# Editing a nanobody against a thioesterase domain

The surface this nanobody covers is a patch of β-sheet, with a neighbouring helix and loops, on a thioesterase domain-containing protein from Pseudomonadota. Every structure and binding effect described here is computed rather than measured.

Target sequence: MSERFFEAIAAGKLPPPECAKTLGLEIIAYDLDAHTVELGFDGKPEFANPIGIVQGGFLSAMLDDCMGLASATMMNVGEFAPTLALNVQFHRPAKIGKLKGFGRVTMRGKEIFHLAGELFQDDKLVATANATSLFRKIAL

Starting nanobody: EVQLVESGGGLVQTGDSLRLSCAASGSSKVVFNIAWFRQAPGKQRELVARVGWYGGAEYADFAKVRFTISRDTAKQTVYLQMSSLRPEDTAVYYCAVHLQRKHYWGQGTQVTVSS

In silico complex, binder last:
Amino acid sequence: MSERFFEAIAAGKLPPPECAKTLGLEIIAYDLDAHTVELGFDGKPEFANPIGIVQGGFLSAMLDDCMGLASATMMNVGEFAPTLALNVQFHRPAKIGKLKGFGRVTMRGKEIFHLAGELFQDDKLVATANATSLFRKIAL
Amino acid sequence: EVQLVESGGGLVQTGDSLRLSCAASGSSKVVFNIAWFRQAPGKQRELVARVGWYGGAEYADFAKVRFTISRDTAKQTVYLQMSSLRPEDTAVYYCAVHLQRKHYWGQGTQVTVSS
Repeated sequence: MSERFFEAIAAGKLPPPECAKTLGLEIIAYDLDAHTVELGFDGKPEFANPIGIVQGGFLSAMLDDCMGLASATMMNVGEFAPTLALNVQFHRPAKIGKLKGFGRVTMRGKEIFHLAGELFQDDKLVATANATSLFRKIAL
Repeated sequence: EVQLVESGGGLVQTGDSLRLSCAASGSSKVVFNIAWFRQAPGKQRELVARVGWYGGAEYADFAKVRFTISRDTAKQTVYLQMSSLRPEDTAVYYCAVHLQRKHYWGQGTQVTVSS
């Protein structure tokens, strides 16, 4: 039986990917029964336009991480779920600084995850998203 | 409904070492990013250290050299290893997490460092 993805993370066996380092991703908490995650991110100065507003593309990447890690609550090491569609709605501008994100699995079909995500700054909602992803298993 | 319980406090002498433990329980959630705070008599509660997955641990200036935070996530436990203790480190030590929009705090463990 393959090791659970979040068991391997908890044991320190999975190094963070470079994209997560770029976004300043931190795992705050996760729920393996409800299939939810709570994450932290850095809205870095290099993500911002000249007036200090974090570009929406970077916020979208943060939301994709929220939803991807939510799907990972249902996966083992060696499984992955590339995003098929990512739909983001921006509600407030985000400034340089810390952000908090939430991801959840809303429904799992046979091969498709349906996911939702929310991104906050200073306890105010800045963006929401939904996504679909395709479950894949890497053969050894 | 997350509950945090500290242990490992006590009376020690200047120069001693002490390891505090913070155990998390009470829900299906795995709480990953737990921090240590302290409050000396008559002073405000202050951050000591925070553990994270990326970017390593964050330490207050007074703790950077002498204290080490670590995590055993399988046991849902975070440790604070304190070395070269001084009387100024005397305080109640709390672990905490900001989960969703609420701070969860333990009851605290007393650390007393005598001369």

Numbering is sequential along each chain, with no antibody scheme applied. At the start, the binder's CDR1 pairs backbone to backbone with target I28 and Y30, CDR2 lies against target I9, P16 and L25, and CDR3 reaches target E38, K100 and D123. Each mutant is made from, and compared with, the best design so far, called the incumbent. All edits are to the binder.

## Mutant 1

Changing F to L at position 32, in CDR1, is predicted to help binding. Leucine gives up the ring's contact with target A10 but keeps its packing on I27 and Y30 and its backbone hydrogen bond with I28. Binder W53 gains a hydrogen bond to the backbone of target L25, while binder N33 and Y54 lose contacts. A smaller hydrophobic side chain may let the loops settle more comfortably. This mutant becomes the incumbent.

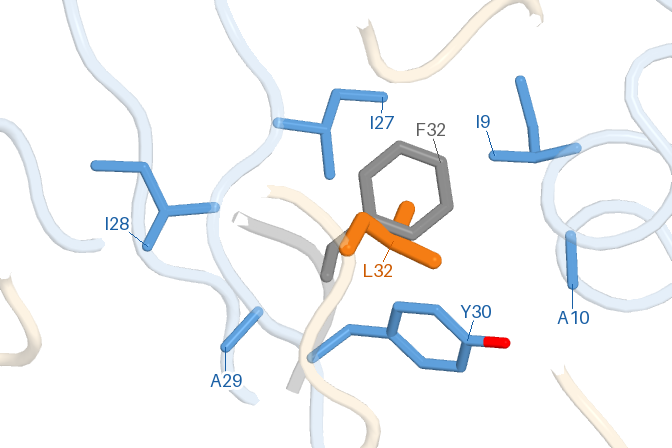
F to L at position 32 near target A10, I27 and Y30, with the old side chain gray, the new one orange and target residues blue. In every panel, a dashed line is a polar contact in that particular model; the text counts only contacts that most of the models share.

## Mutant 2

With L to R at position 99, in CDR3, the nanobody is a far worse predicted binder than the incumbent. Leucine only grazes target I28, A29, E38 and K100, and the mutant yields no reliable model of the complex. A long, charged side chain may be hard to accommodate beside K100. Leucine stays.

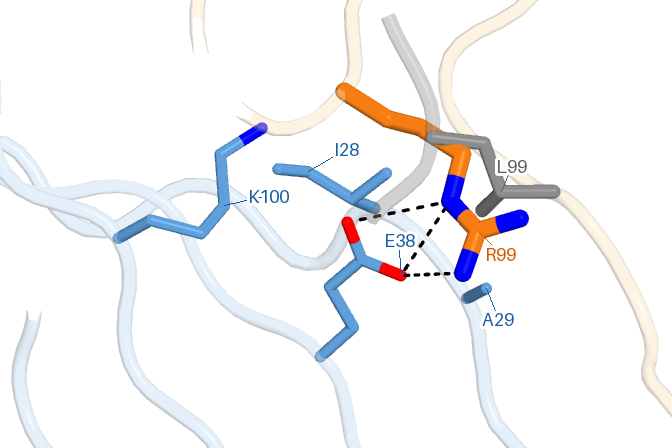
L to R at position 99, with target I28, A29, E38 and K100.

## Mutant 3

The binder with L to Q at position 32 and R to N at position 101 should, by computation, bind far less avidly. It cannot be placed on the target with confidence. Glutamine brings a polar amide to where leucine packs on target I27 and Y30, and asparagine shortens the CDR3 side chain that rests on target D123. Either could be responsible, and neither is kept.

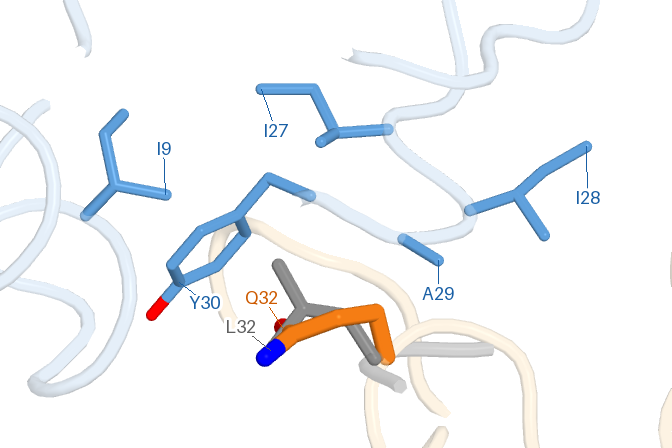
L to Q at position 32, laid onto the earlier pose, with target I27, I28 and Y30.

## Mutant 4

For S to I at position 28 together with W to S at position 53, the prediction is weakened binding. Isoleucine replaces a CDR1 hydrogen bond to target D31 with simple packing. In CDR2, tryptophan spreads across target I9, P16, L25, E26 and I27, whereas serine offers only a hydrogen bond to E26. Losing that broad cover is a plausible cause, though the edits are not separated. The incumbent stands.

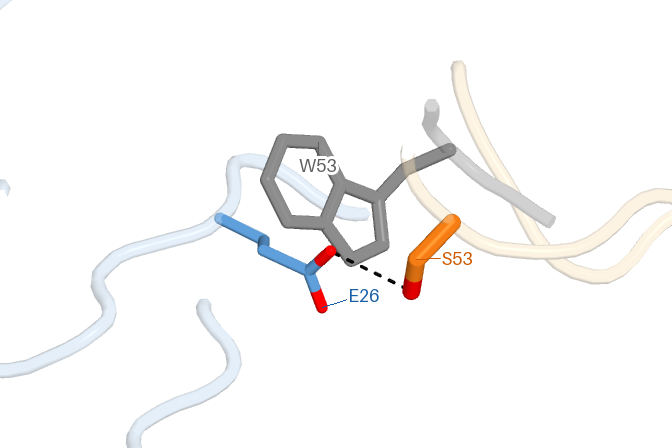
W to S at position 53 beside target E26, with the old binder laid onto the new pose.

## Mutant 5

Applied to the incumbent, V to I at position 31 and Q to S at position 100 favor binding in the model. Position 31, in CDR1, still only brushes target I28 and A29. Position 100, in CDR3, still hydrogen-bonds through its backbone to target E38 and K100. Binder T73 even loses a hydrogen bond, so the contacts do not explain the gain. Both edits are carried forward.

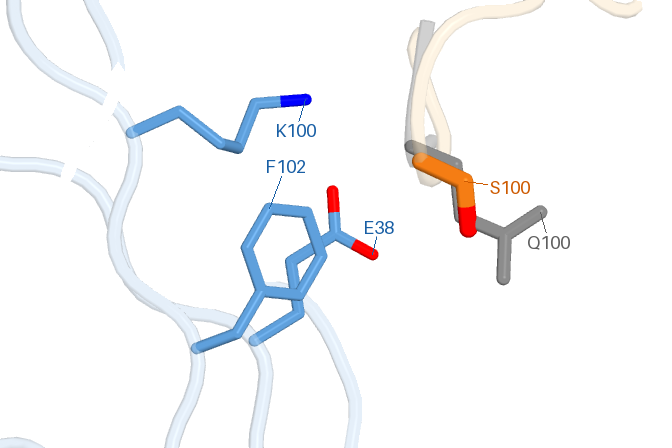
Q to S at position 100, with target E38, K100 and F102.

## Mutant 6

Under K to I at position 29, V to I at position 30, Y to N at position 54 and S to R at position 100, predicted affinity rises. Arginine keeps the backbone bonds, packs on target F102 and forms a salt bridge with target E118, suiting a site that is both aromatic and acidic. The new isoleucines continue to pack on target D31 and Y30 respectively, while asparagine gives up tyrosine's contact with target P16. This comparison cannot divide the credit, and all four edits enter the incumbent.

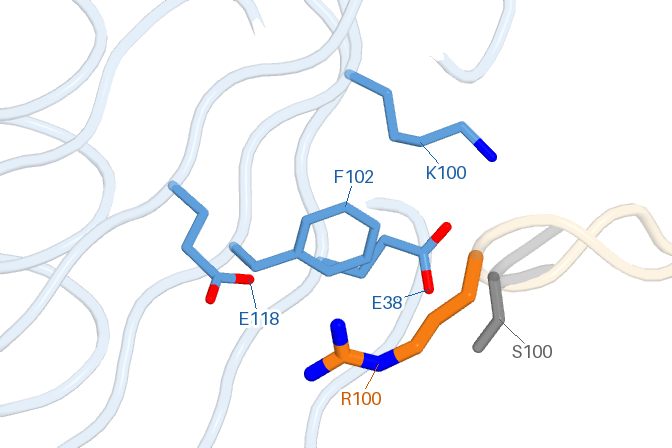
S to R at position 100, with target E38, K100, F102 and E118.

## Mutant 7

Returning R to S at position 100 seems, in the model, to hurt binding. The backbone bonds to target E38 and K100 survive, but serine reaches neither F102 nor E118. Since this is the only edit, arginine's side chain evidently contributes in this setting, probably through those contacts. It is retained.

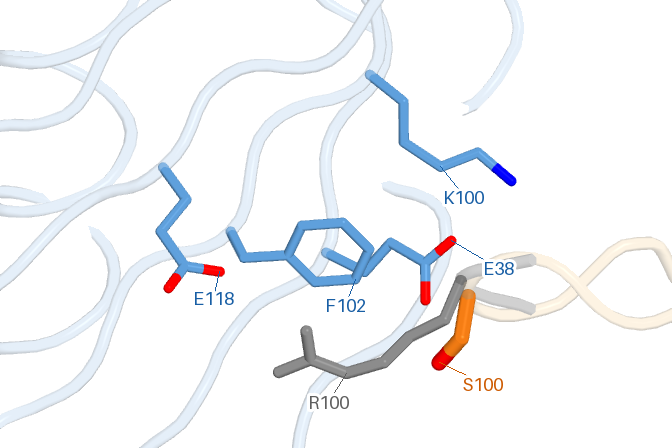
R to S at position 100, with target E38, K100, F102 and E118.

## Mutant 8

With I to M at position 29, the nanobody is about as good a predicted binder as the incumbent. Both side chains pack on target D31, which suggests that this contact makes little demand on shape. Isoleucine remains.

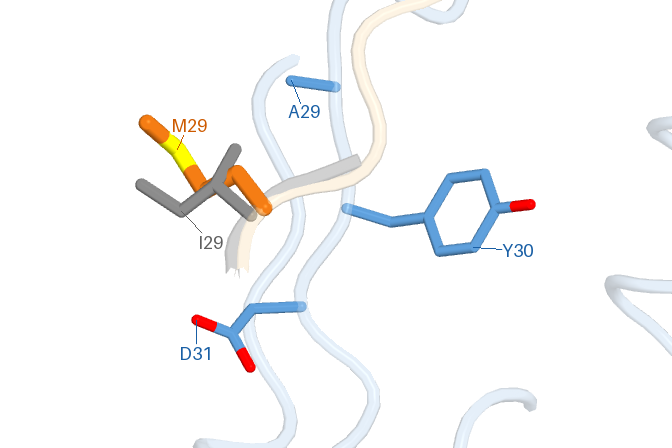
I to M at position 29, with target A29, Y30 and D31.

## Mutant 9

The binder with I to L at position 30 is expected to bind far less avidly. Leucine keeps both the packing and the backbone bond with target Y30, and although binder R100 loses its bond to target K100, the contacts hardly account for so large a drop. Isoleucine and the earlier valine both branch at the β-carbon, which favors an extended backbone, so leucine may support the strand pairing less well. The edit is dropped.

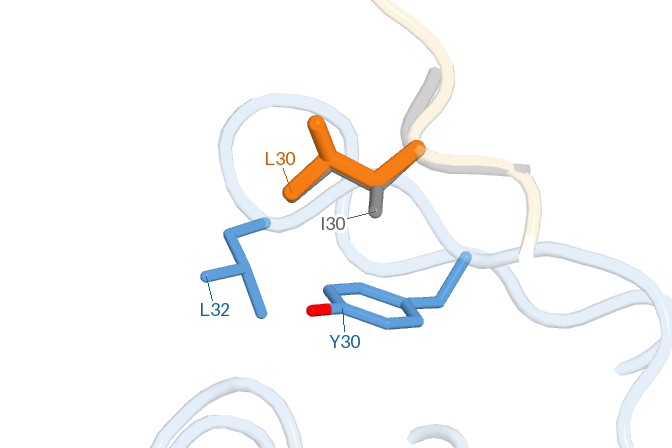
I to L at position 30, with target Y30 and L32.

## Mutant 10

For I to V at position 30 with H to D at position 98, the computed result is weaker binding. Valine preserves the contacts with target Y30, with one carbon fewer to pack. In CDR3, aspartate only skims target I28 and K100, and the backbone bonds from binder positions 98 and 100 to K100 both disappear. The loop appears less well anchored, though either edit could be the cause. The incumbent is unchanged.

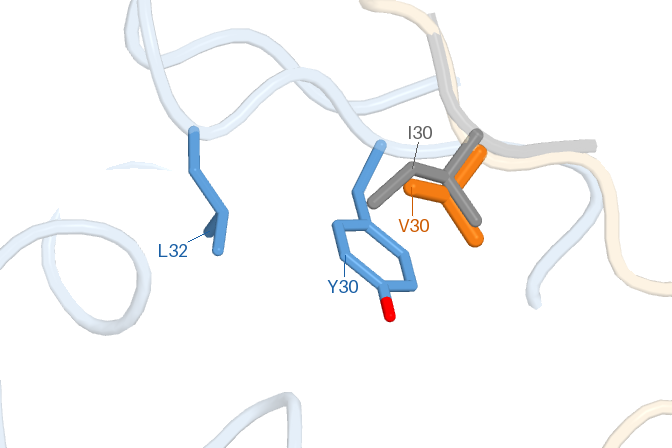
I to V at position 30, with target Y30 and L32.

## Mutant 11

Together, I to V at position 30 and R to S at position 100 are predicted to disfavor binding. Valine again holds target Y30. Serine adds a side-chain hydrogen bond to target E38, but arginine's contacts with K100, F102 and E118 are gone. The serine edit is already unfavorable alone, so valine's share is unclear. Neither is adopted.

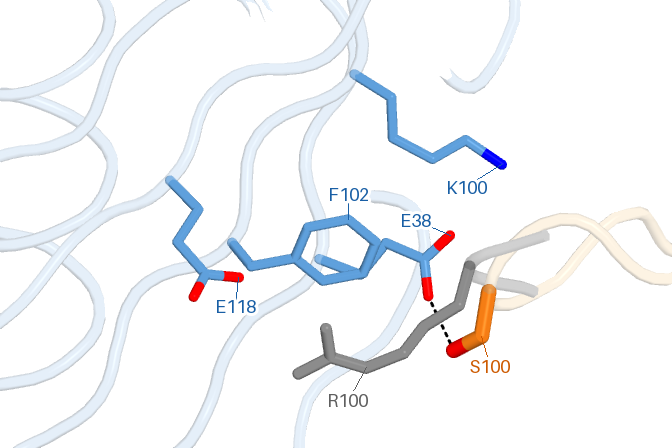
R to S at position 100, with target E38, K100, F102 and E118.

## Mutant 12

Under I to F at position 31 and R to H at position 100, modelled affinity falls sharply. The binder shifts on the target. Histidine keeps only the backbone bond to target E38, and binder H98 lets go of target K100. Phenylalanine makes no more contact than isoleucine, so its bulk may instead disturb CDR1. The two effects cannot be separated, and the incumbent stays.

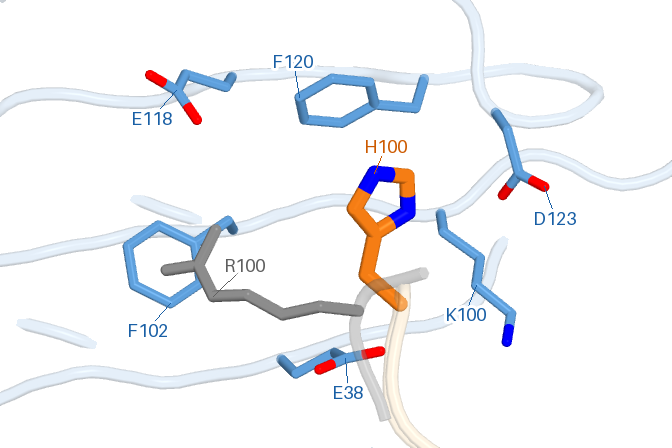
R to H at position 100, with target E38, K100, F102 and E118.

## Mutant 13

Changing I to L at position 31 looks harmful to predicted binding. Both residues make only glancing contact with target I28 and A29, so the interface offers no explanation. As at position 30, β-branching may help hold CDR1 in shape. Isoleucine is kept.

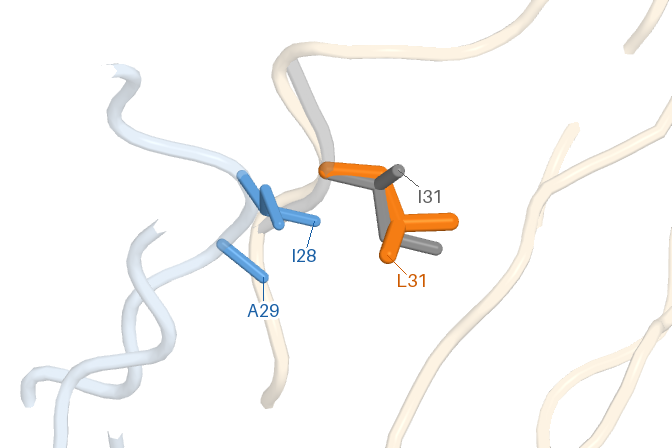
I to L at position 31, with target I28 and A29.

## Mutant 14

With I to W at position 31 and N to V at position 33, the nanobody is a much poorer predicted binder. No dependable pose emerges. Tryptophan may be too large for its place in CDR1, while valine removes the polar amide of a residue that packs on target I28. The blame cannot be assigned, and both edits are discarded.

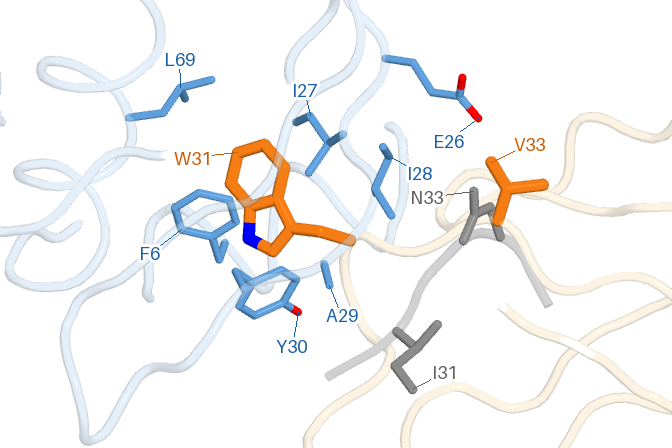
I to W at position 31 and N to V at position 33, laid onto the earlier pose, with target E26, I28 and A29.

## Mutant 15

The binder with H to D at position 98 and R to S at position 100 is expected to bind more avidly than the incumbent. Aspartate holds the backbone bond to target K100. Serine gives up K100, F102 and E118, but adds a side-chain hydrogen bond to E38 and packs on F120. Binder N33 regains its hydrogen bonds with target E26 and I28.

Mutant 7 differs only in lacking the aspartate, so D98 is what turns the serine variant from a predicted loss into a gain. Its negative charge may suit nearby target K100, although no salt bridge is seen and mutant 10 shows that it does not guarantee improvement. Both edits are kept.

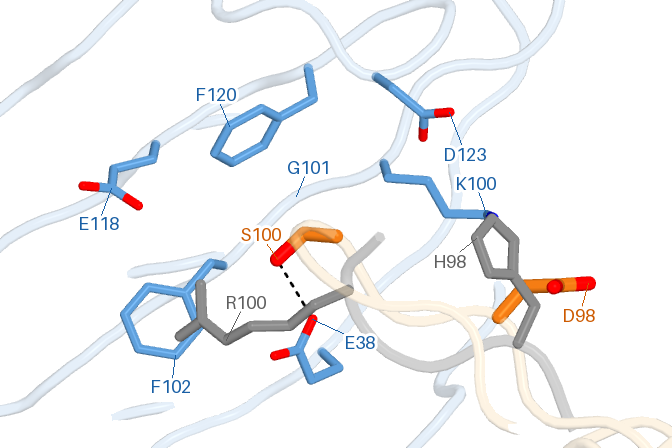
H to D at position 98 and R to S at position 100, with target E38, K100, E118 and F120.

## What this target wants

Mutant 15 is the best design overall, with a confidently modelled interface and far better predicted binding than the start.

Final nanobody: EVQLVESGGGLVQTGDSLRLSCAASGSSIIILNIAWFRQAPGKQRELVARVGWNGGAEYADFAKVRFTISRDTAKQTVYLQMSSLRPEDTAVYYCAVDLSRKHYWGQGTQVTVSS

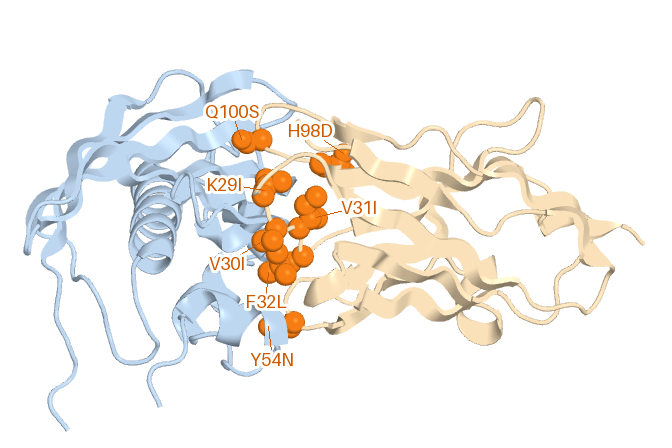
The final complex, with the target pale blue, the binder pale orange and side chains that differ from the start as orange spheres.

The predictions favor a CDR1 that pairs with the target strand at I28 and Y30. That means β-branched isoleucine at binder positions 30 and 31, a moderate hydrophobic residue such as leucine at 32, and N33 available to hydrogen-bond with target E26. Position 29 accepts isoleucine or methionine. In CDR2, the favored designs keep W53 spread over target I9, P16 and I27.

In CDR3, the predictions favor backbone bonds to target E38 and K100, with leucine at binder position 99. Position 100 depends on its neighbour: arginine does better alongside H98, yet D98 with S100 does best. In that final arrangement, binder R101 supplies the salt bridge to target E118, and binder H103 meets target D123.

The models argue against leucine at binder position 30 or 31 and arginine at 99. Aromatic residues at 31, glutamine at 32 and serine at 53 are also suspect, though each is tested only alongside another edit.